Mutations in a nanobody designed against Protein yippee-like

Target, Protein yippee-like: MAPRGGTAQAEQHARTFRSYLPMGVRTYSCIHCRAHLADHHQLISKSFQGSQGRAYLFNSVVNVGCGPAEERVLLTGLHAVADIYCESCKTTLGWKYEHAFETSQKYKEGKYIIEVAHMVKENCWE

Starting nanobody (the binder), numbered sequentially like the target: QVQLVESGGGLVQVGGSLRLSCVVSGSNFEDASAGWYRQAPGKRREMVADIGIYGETKYAGSVKGRFTISRDNAKKTSYLQMNNVKPEDTGVYYCRLIAPNLYWGQGTQVTVSS

Computed backbone of the complex, before any changes:
């Protein structure tokens, strides 16, 4: 069930996902369903890696659901992470850092990784 | 192997100006946000300014309108232009990079005197 939303054409007066980012802001969106995921201002680093290649670290995201947190050994050490998925279409996106066991990595806690393969750029990009 | 080297600190009179530089080596500087933090004696290190990968800036309220952060990706350098400095701007200024580890420079002292 798509909620009614702002930029819709005729049939698109209905909302297709829970939250919309402001119009005119560079946006990362779900590659599958185009739900907004993050304002570009939330991008912290492009230097991360996931199983499908390059991944981006975001300070905050929208329209994202989390699975249960599980401990994993990542490139930067042991972390408790929760897989994340697009809340609209359920495609896998990446993970959320719930806990970092190394002090040098604690800046990641509460922040989100989305793999580039799951995103497209929308609005005002050059 | 990632290194961050600050320069440009020193003594500056109240109301004066100073420009700090942070040269980054051993990383893809252009792929990370960059920041400047400061620590006054007896206080916690605090954010002064951040600049995003696409040039978006954020400032602490206490420096907004007086300080300007910028970046030059070709030179792998971030800059902090400090104008109209005040005594409370005194402290050690650190540049910061996230790529993917959190990296800090050694710090450069800024002392504001009347």
């Amino acid at each position: 069930m798509a909620p009614r939303g702002g930029t819709a054409q005729a049939e698109q007066h209905a909302r297709t996902f829970r939250s919309y980012l402001p119009m005119g802001v560079r946006t990362y969106s779900c590659i599958h369903c185009r739900a907004h995921l993050a304002d570009h201002h939330q991008l912290i680093s492009k230097s991360f890696q996931g199983s499908q290649g390059r991944a981006y670290l975001f300070n905050s995201v929208v329209n994202v659901g989390c699975g249960p947190a599980e401990e994993r050994v990542l490139l930067t050490g042991l972390h408790a992470v929760a897989d994340i998925y697009c809340e609209s279409c359920k495609t896998t996106l990446g993970w959320k850092y719930e806990h970092a066991f190394e002090t040098s990595q604690k800046y990641k806690e509460g922040k989100y990784i989305i793999e580039v393969a799951h995103m497209v750029k929308e609005n005002c990009w050059e | 192997q990632v290194q961050l080297v600050e320069s440009g600190g020193g003594l500056v009179q109240v109301g004066g100006s100073l420009r700090l530089s942070c040269v980054v080596s051993g990383s893809n500087f252009e792929d990370a946000s960059a920041g400047w933090y400061r620590q006054a004696p007896g206080k916690r290190r605090e954010m002064v300014a951040d600049i995003g990968i696409y040039g978006e800036t954020k400032y602490a309220g206490s420096v907004k309108g007086r300080f300007t952060i910028s970046r030059d990706n070709a030179k792998k350098t971030s800059y902090l232009q400090m104008n109209n400095v005040k005594p409370e701007d005194t402290g050690v200024y650190y540049c910061r990079l996230i790529a993917p580890n959190l990296y800090w420079g050694q710090g450069t002292q800024v002392t504001v005197s009347s």

All structures and effects on binding were computed, and none was measured.

In design 1, it would seem that E56→D + N101→E left predicted affinity for the target higher. In CDR2, the shorter D56 still lay against target H41. In CDR3, N101 had only grazed target T76, Q105 and Y107, whereas E101 hydrogen-bonded to Q105. Binder I98 also gained contact with target F48, and the L102 backbone bonded to target Y107. Neither mutation could be credited alone, and both entered the working design.

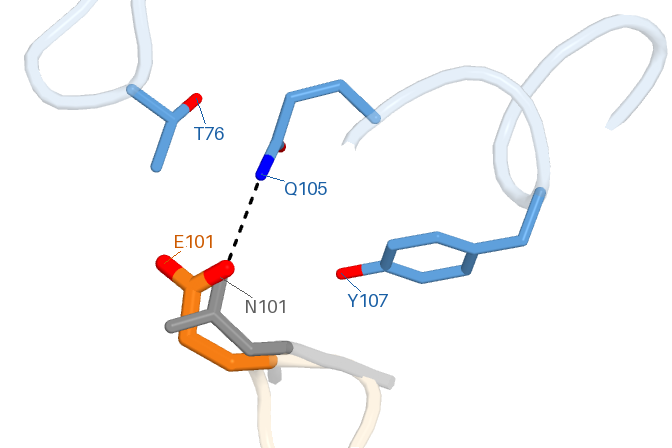
N101→E near target T76, Q105 and Y107, with the old side chain gray, the new one orange and target residues blue. These views use one predicted model apiece and draw its polar contacts as dashes; the text goes by what most predictions agree on, which may be fewer bonds.

Design 2, containing I53→V, was predicted to bind the target more tightly. This CDR2 residue kept its contact with target L43 but withdrew from S45 and K46, while binder A32 settled against S45. The smaller branched side chain may have fitted this loop more easily. V53 was carried forward.

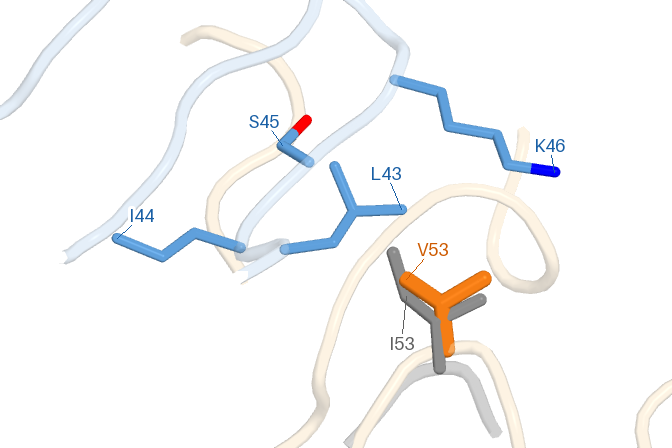
I53→V beside target L43, I44, S45 and K46.

For design 3, Y54→M + D56→L + E101→R, predicted binding went down sharply. Binder Y54 in CDR2 had hydrogen-bonded to target Y28 and K46 and rested against H40, L43 and W125, whereas M54 touched only H40, H41 and L43. L56 moved from target H41 to N59, and R101 made no lasting contact. The binder shifted, and its S33 lost its hydrogen bonds to target I44. The mutations were dropped.

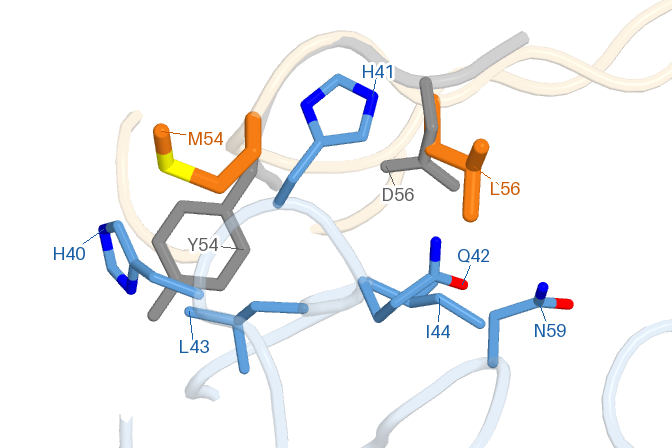
Y54→M + D56→L near target H40 to I44 and N59, with the old binder superposed on the new pose.

In design 4, A32→K in the binder left predicted binding about as it was. This CDR1 residue traded contact with target S45 for packing and a hydrogen bond at S47. However, CDR3 lost several interactions, including the bond from E101 to target Q105, so gains and losses may have cancelled. A32 was retained.

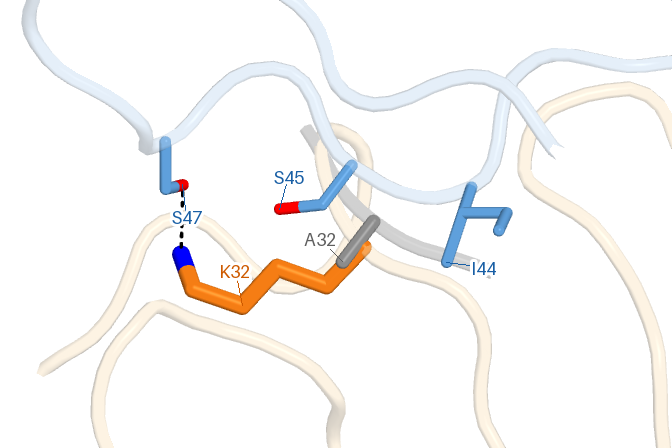
A32→K beside target I44, S45 and S47.

It would seem that Y54→A, design 5, left predicted affinity much lower. Alanine touched target H40 and H41 but lost the hydrogen bonds to Y28 and K46 and the packing against L43 and W125. Made alone, this mutation suggested that tyrosine's ring and hydroxyl were a major anchor. Y54 stayed in the working design.

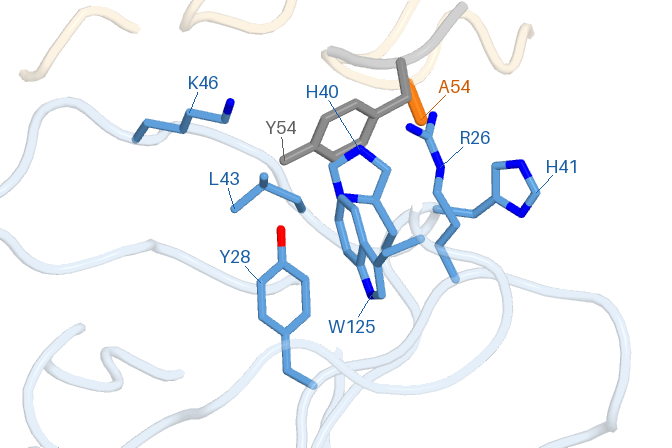
Y54→A among target Y28, H40, H41, L43, K46 and W125.

Design 6, containing D56→G + P100→Q, bound more loosely in the model. With no side chain, G56 scarcely reached target H41. In CDR3, Q100 kept proline's contact with target S47 and its backbone bond to Y107, but left F48. Binder I98 also lost its interactions with target S45 and F48. Thinner packing or greater loop flexibility could have been responsible, and neither mutation was kept.

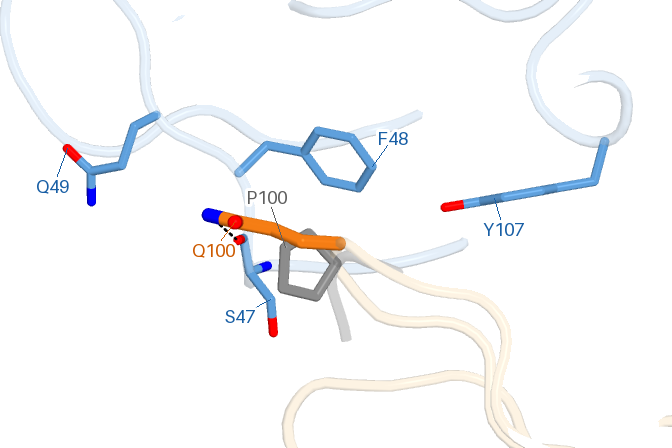
P100→Q near target S47, F48, Q49 and Y107.

With D31→K in design 7, predicted binding went down steeply. Binder D31 in CDR1 had lain against target K46, bonded to it backbone to backbone, and formed a salt bridge with target R54. With lysine, no reliable binding arrangement emerged, plausibly because a positive charge now faced these basic residues. D31 was retained.

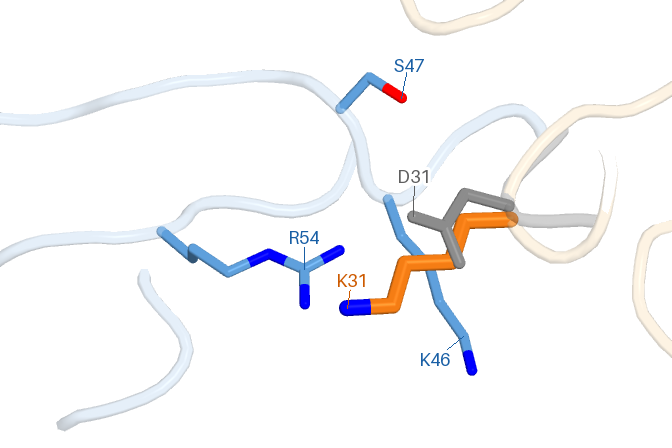
D31→K near target K46, S47 and R54, with the variant overlaid on the earlier pose.

In design 8, P100→D in the binder greatly strengthened predicted binding. D100 still touched target S47 but gave up proline's contact with F48 and backbone bond to Y107. The backbone bond to target S45 passed from binder I98 to A99, and binder S33 gained packing against target I44. These contacts did not readily explain so large a gain. Added negative charge may have suited a surface bearing K46 and R54, although no new salt bridge appeared. D100 joined the working design.

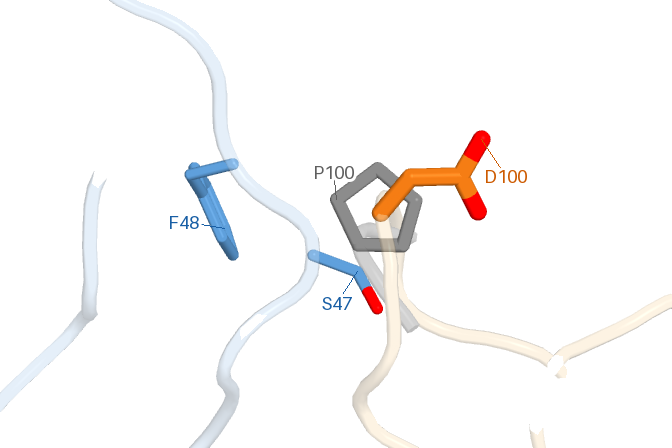
P100→D beside target S47 and F48.

In design 9, it would seem that R96→I + I98→L left predicted affinity lower. In CDR3, R96 had brushed target Y107, and I96 made no stable contact. L98 lay against target I44 and Y107 as isoleucine had, but binder Y54 lost its hydrogen bond to target K46. The different branching at 98 or the loss of arginine may have altered the fit. Both mutations were discarded.

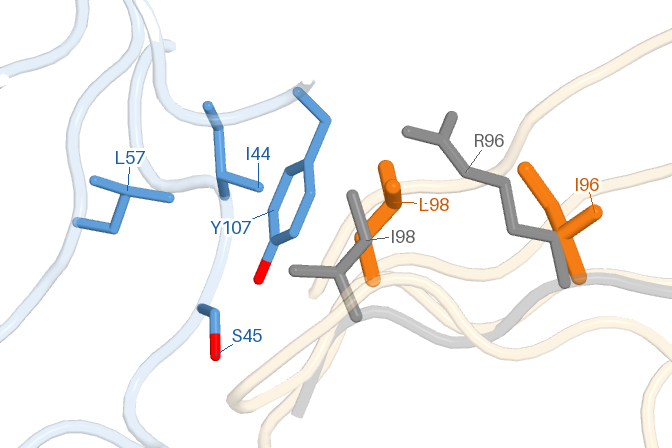
R96→I + I98→L near target I44, S45, L57 and Y107.

Design 10, containing A32→S, was predicted to bind with about the same tightness. Both small side chains only skimmed target I44, and the added hydroxyl found no partner on the target. The working design was unchanged.

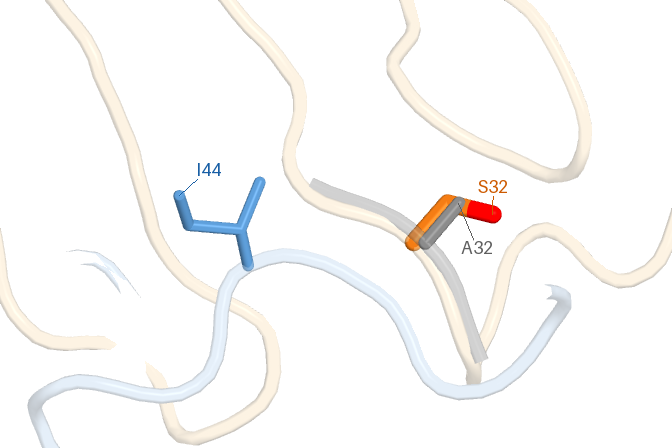
A32→S beside target I44.

For design 11, S33→W + A99→L + D100→I, predicted binding fell markedly, and the complex could not be modelled with confidence. Binder S33 in CDR1 had hydrogen-bonded to the target I44 backbone, the A99 backbone had bonded to target S45, and D100 had touched target S47. Bulky hydrophobic residues probably crowded this close approach, though their separate effects were unknown. None was kept.

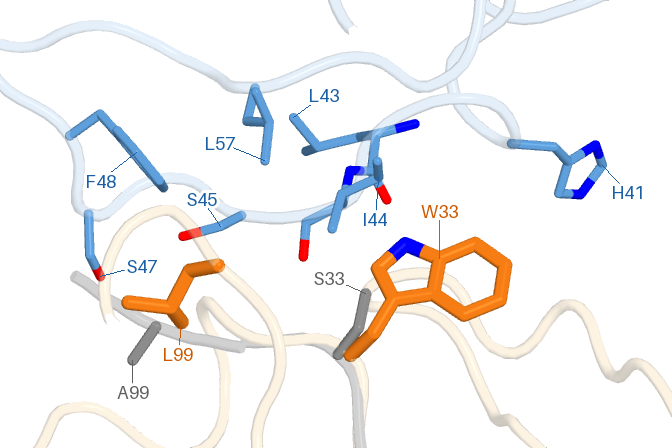
S33→W + A99→L near target H41, L43, I44, S45, S47, F48 and L57, with the variant overlaid on the earlier pose.

In design 12, S33→P in the binder greatly weakened predicted binding. Proline rested against target I44 and S45, but it has neither a backbone NH nor a hydroxyl, and serine's hydrogen bonds to I44 disappeared. Binder Y54, D56 and I98 also lost interactions. New backbone bonds to target S45 and S47 apparently did not compensate, and S33 was retained.

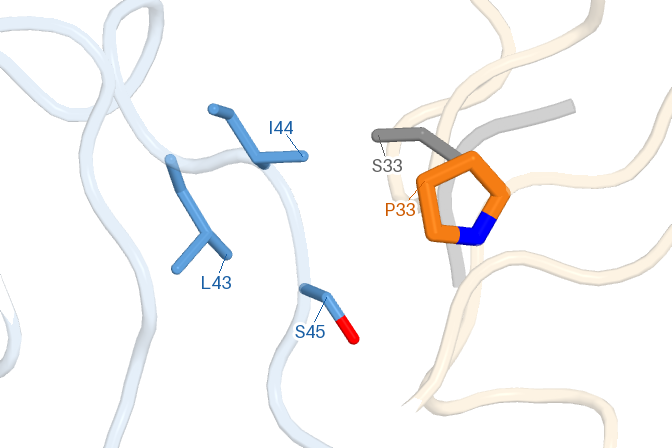
S33→P beside target L43, I44 and S45.

It would seem that S33→G + Y54→W + L102→V, design 13, left predicted affinity far lower. G33 kept the backbone pairing with target I44 but lost serine's side-chain bond and packing. W54 covered target H40, L43 and W125 without bonding to Y28 or K46. In CDR3, V102 still touched target Y107 but lost the backbone bond to it. Each position thus gave up hydrogen bonding, which may together have explained the decline. The set was rejected.

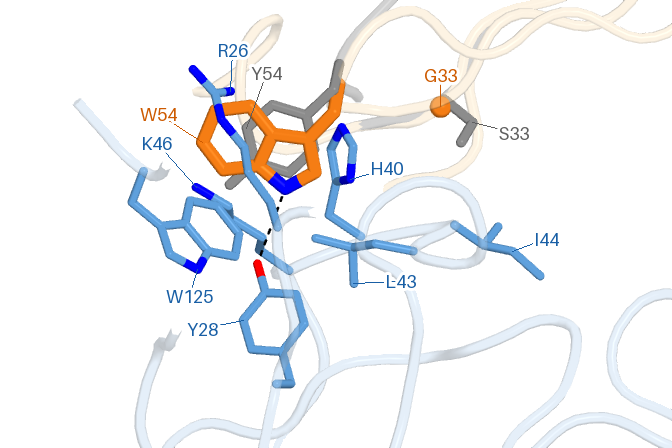
S33→G + Y54→W among target Y28, H40, L43, I44, K46 and W125.

Design 14, containing D31→A + Y54→R + D100→E, was predicted to bind far more loosely, with no dependable placement on the target. The mutations removed the acid that paired with target R54, replaced the anchoring tyrosine with a positive residue, and lengthened the side chain beside target S47. The effect of E100 could not be separated from the other changes, and none was adopted.

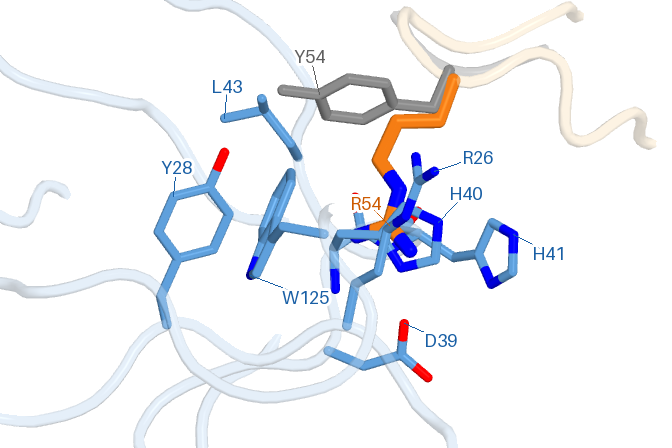
Binder Y54→R near target R26, Y28, H40, L43 and W125, with the variant overlaid on the earlier pose.

With Y54→N in design 15, predicted binding went down. N54 touched target H40, and both it and binder D56 hydrogen-bonded to target H41. Contacts with target Y28, L43, K46 and W125 were lost. The new bonds may have made the loss milder than with alanine, but the working design kept Y54.

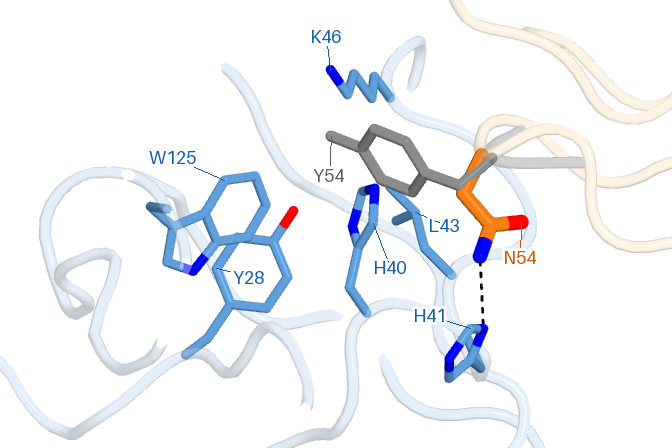
Y54→N among target Y28, H40, H41, L43, K46 and W125.

In design 16, Y54→E + R96→L in the binder substantially weakened predicted binding. E54 formed a salt bridge with target R26 and a hydrogen bond with H40, but abandoned Y28, L43, K46 and W125. L96 had no persistent contact, and binder A99 and D100 shifted their backbone bonding toward target Y107. A charge pair seemed a poor substitute for tyrosine, although L96 may have contributed. Neither mutation was kept.

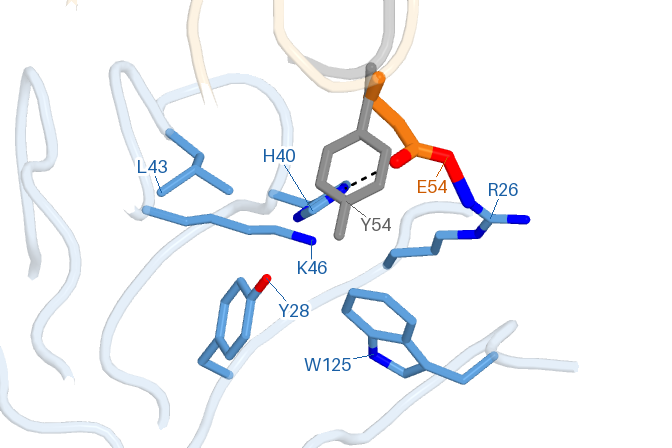
Y54→E among target R26, Y28, H40, L43, K46 and W125.

In design 17, it would seem that A32→S + E101→N + L102→E left predicted affinity higher. S32 lightly touched target I44 and S47. E101 had by then been resting against target T76, and the restored N101 hydrogen-bonded to Q105. E102 kept leucine's packing and backbone bond with target Y107. Because A32→S alone had made little difference, the gain probably came from one or both CDR3 mutations. All three were carried forward.

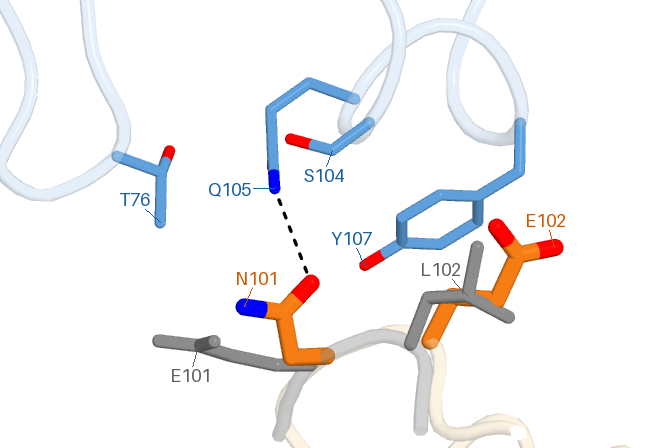
E101→N + L102→E near target T76, S104, Q105 and Y107.

Design 18, containing D31→S + S32→T + E102→T, bound much more loosely in the model. S31 preserved the packing and backbone pairing with target K46 but lost the salt bridge to target R54. T32 remained peripheral, and T102 touched target Y107 without the backbone bond. Removing both acids was a plausible cause, though neither was isolated here. The mutations were dropped.

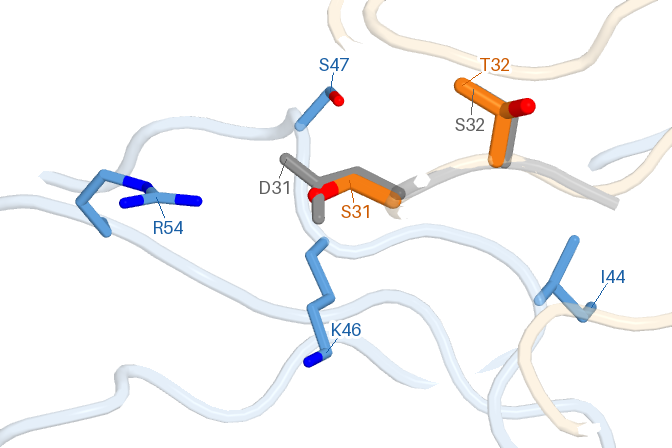
D31→S + S32→T near target I44, K46, S47 and R54.

Design 17 was the best overall. It differed from the start by A32→S + I53→V + E56→D + P100→D + L102→E, had a confidently modelled interface and was predicted to bind far better.

Final sequence: QVQLVESGGGLVQVGGSLRLSCVVSGSNFEDSSAGWYRQAPGKRREMVADIGVYGDTKYAGSVKGRFTISRDNAKKTSYLQMNNVKPEDTGVYYCRLIADNEYWGQGTQVTVSS

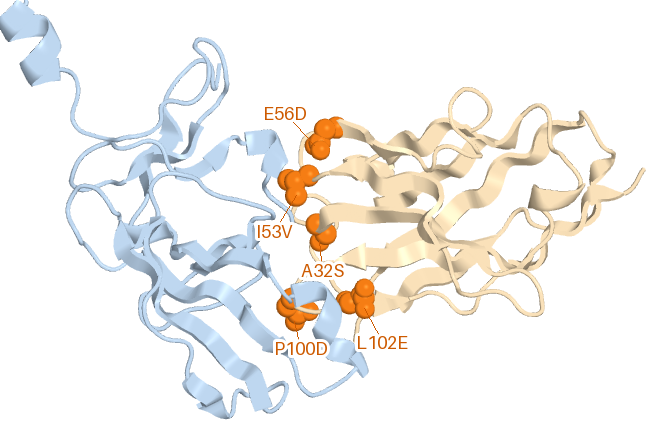
The final complex, with the target pale blue, the binder pale orange and side chains that differ from the start as orange spheres.

The predictions favored a binder that held the target's L43 to S47 loop with compact residues and backbone hydrogen bonds, anchored by D31, S33 and Y54. Position 31 called for an acid facing target K46 and R54, and position 33 for a small residue able to bond to the target I44 backbone through both its main chain and a hydroxyl. At 54, tyrosine combined a ring against target H40, L43 and W125 with hydrogen bonds to Y28 and K46, and every design that replaced it fared worse.

Around these anchors, the predictions favored valine at 53 against target L43 and, most strongly, aspartate at 100 beside target S47. Support for the binder's D56 at target H41, I98 at I44 and Y107, A99 at S45, N101 at Q105 and E102 at Y107 came only from combined mutations, while position 32 tolerated alanine, serine or lysine. The predictions argued against a positive charge at 31, proline at 33 and any loss of Y54, and less directly against bulky hydrophobic residues at 33, 99 and 100 or removal of R96.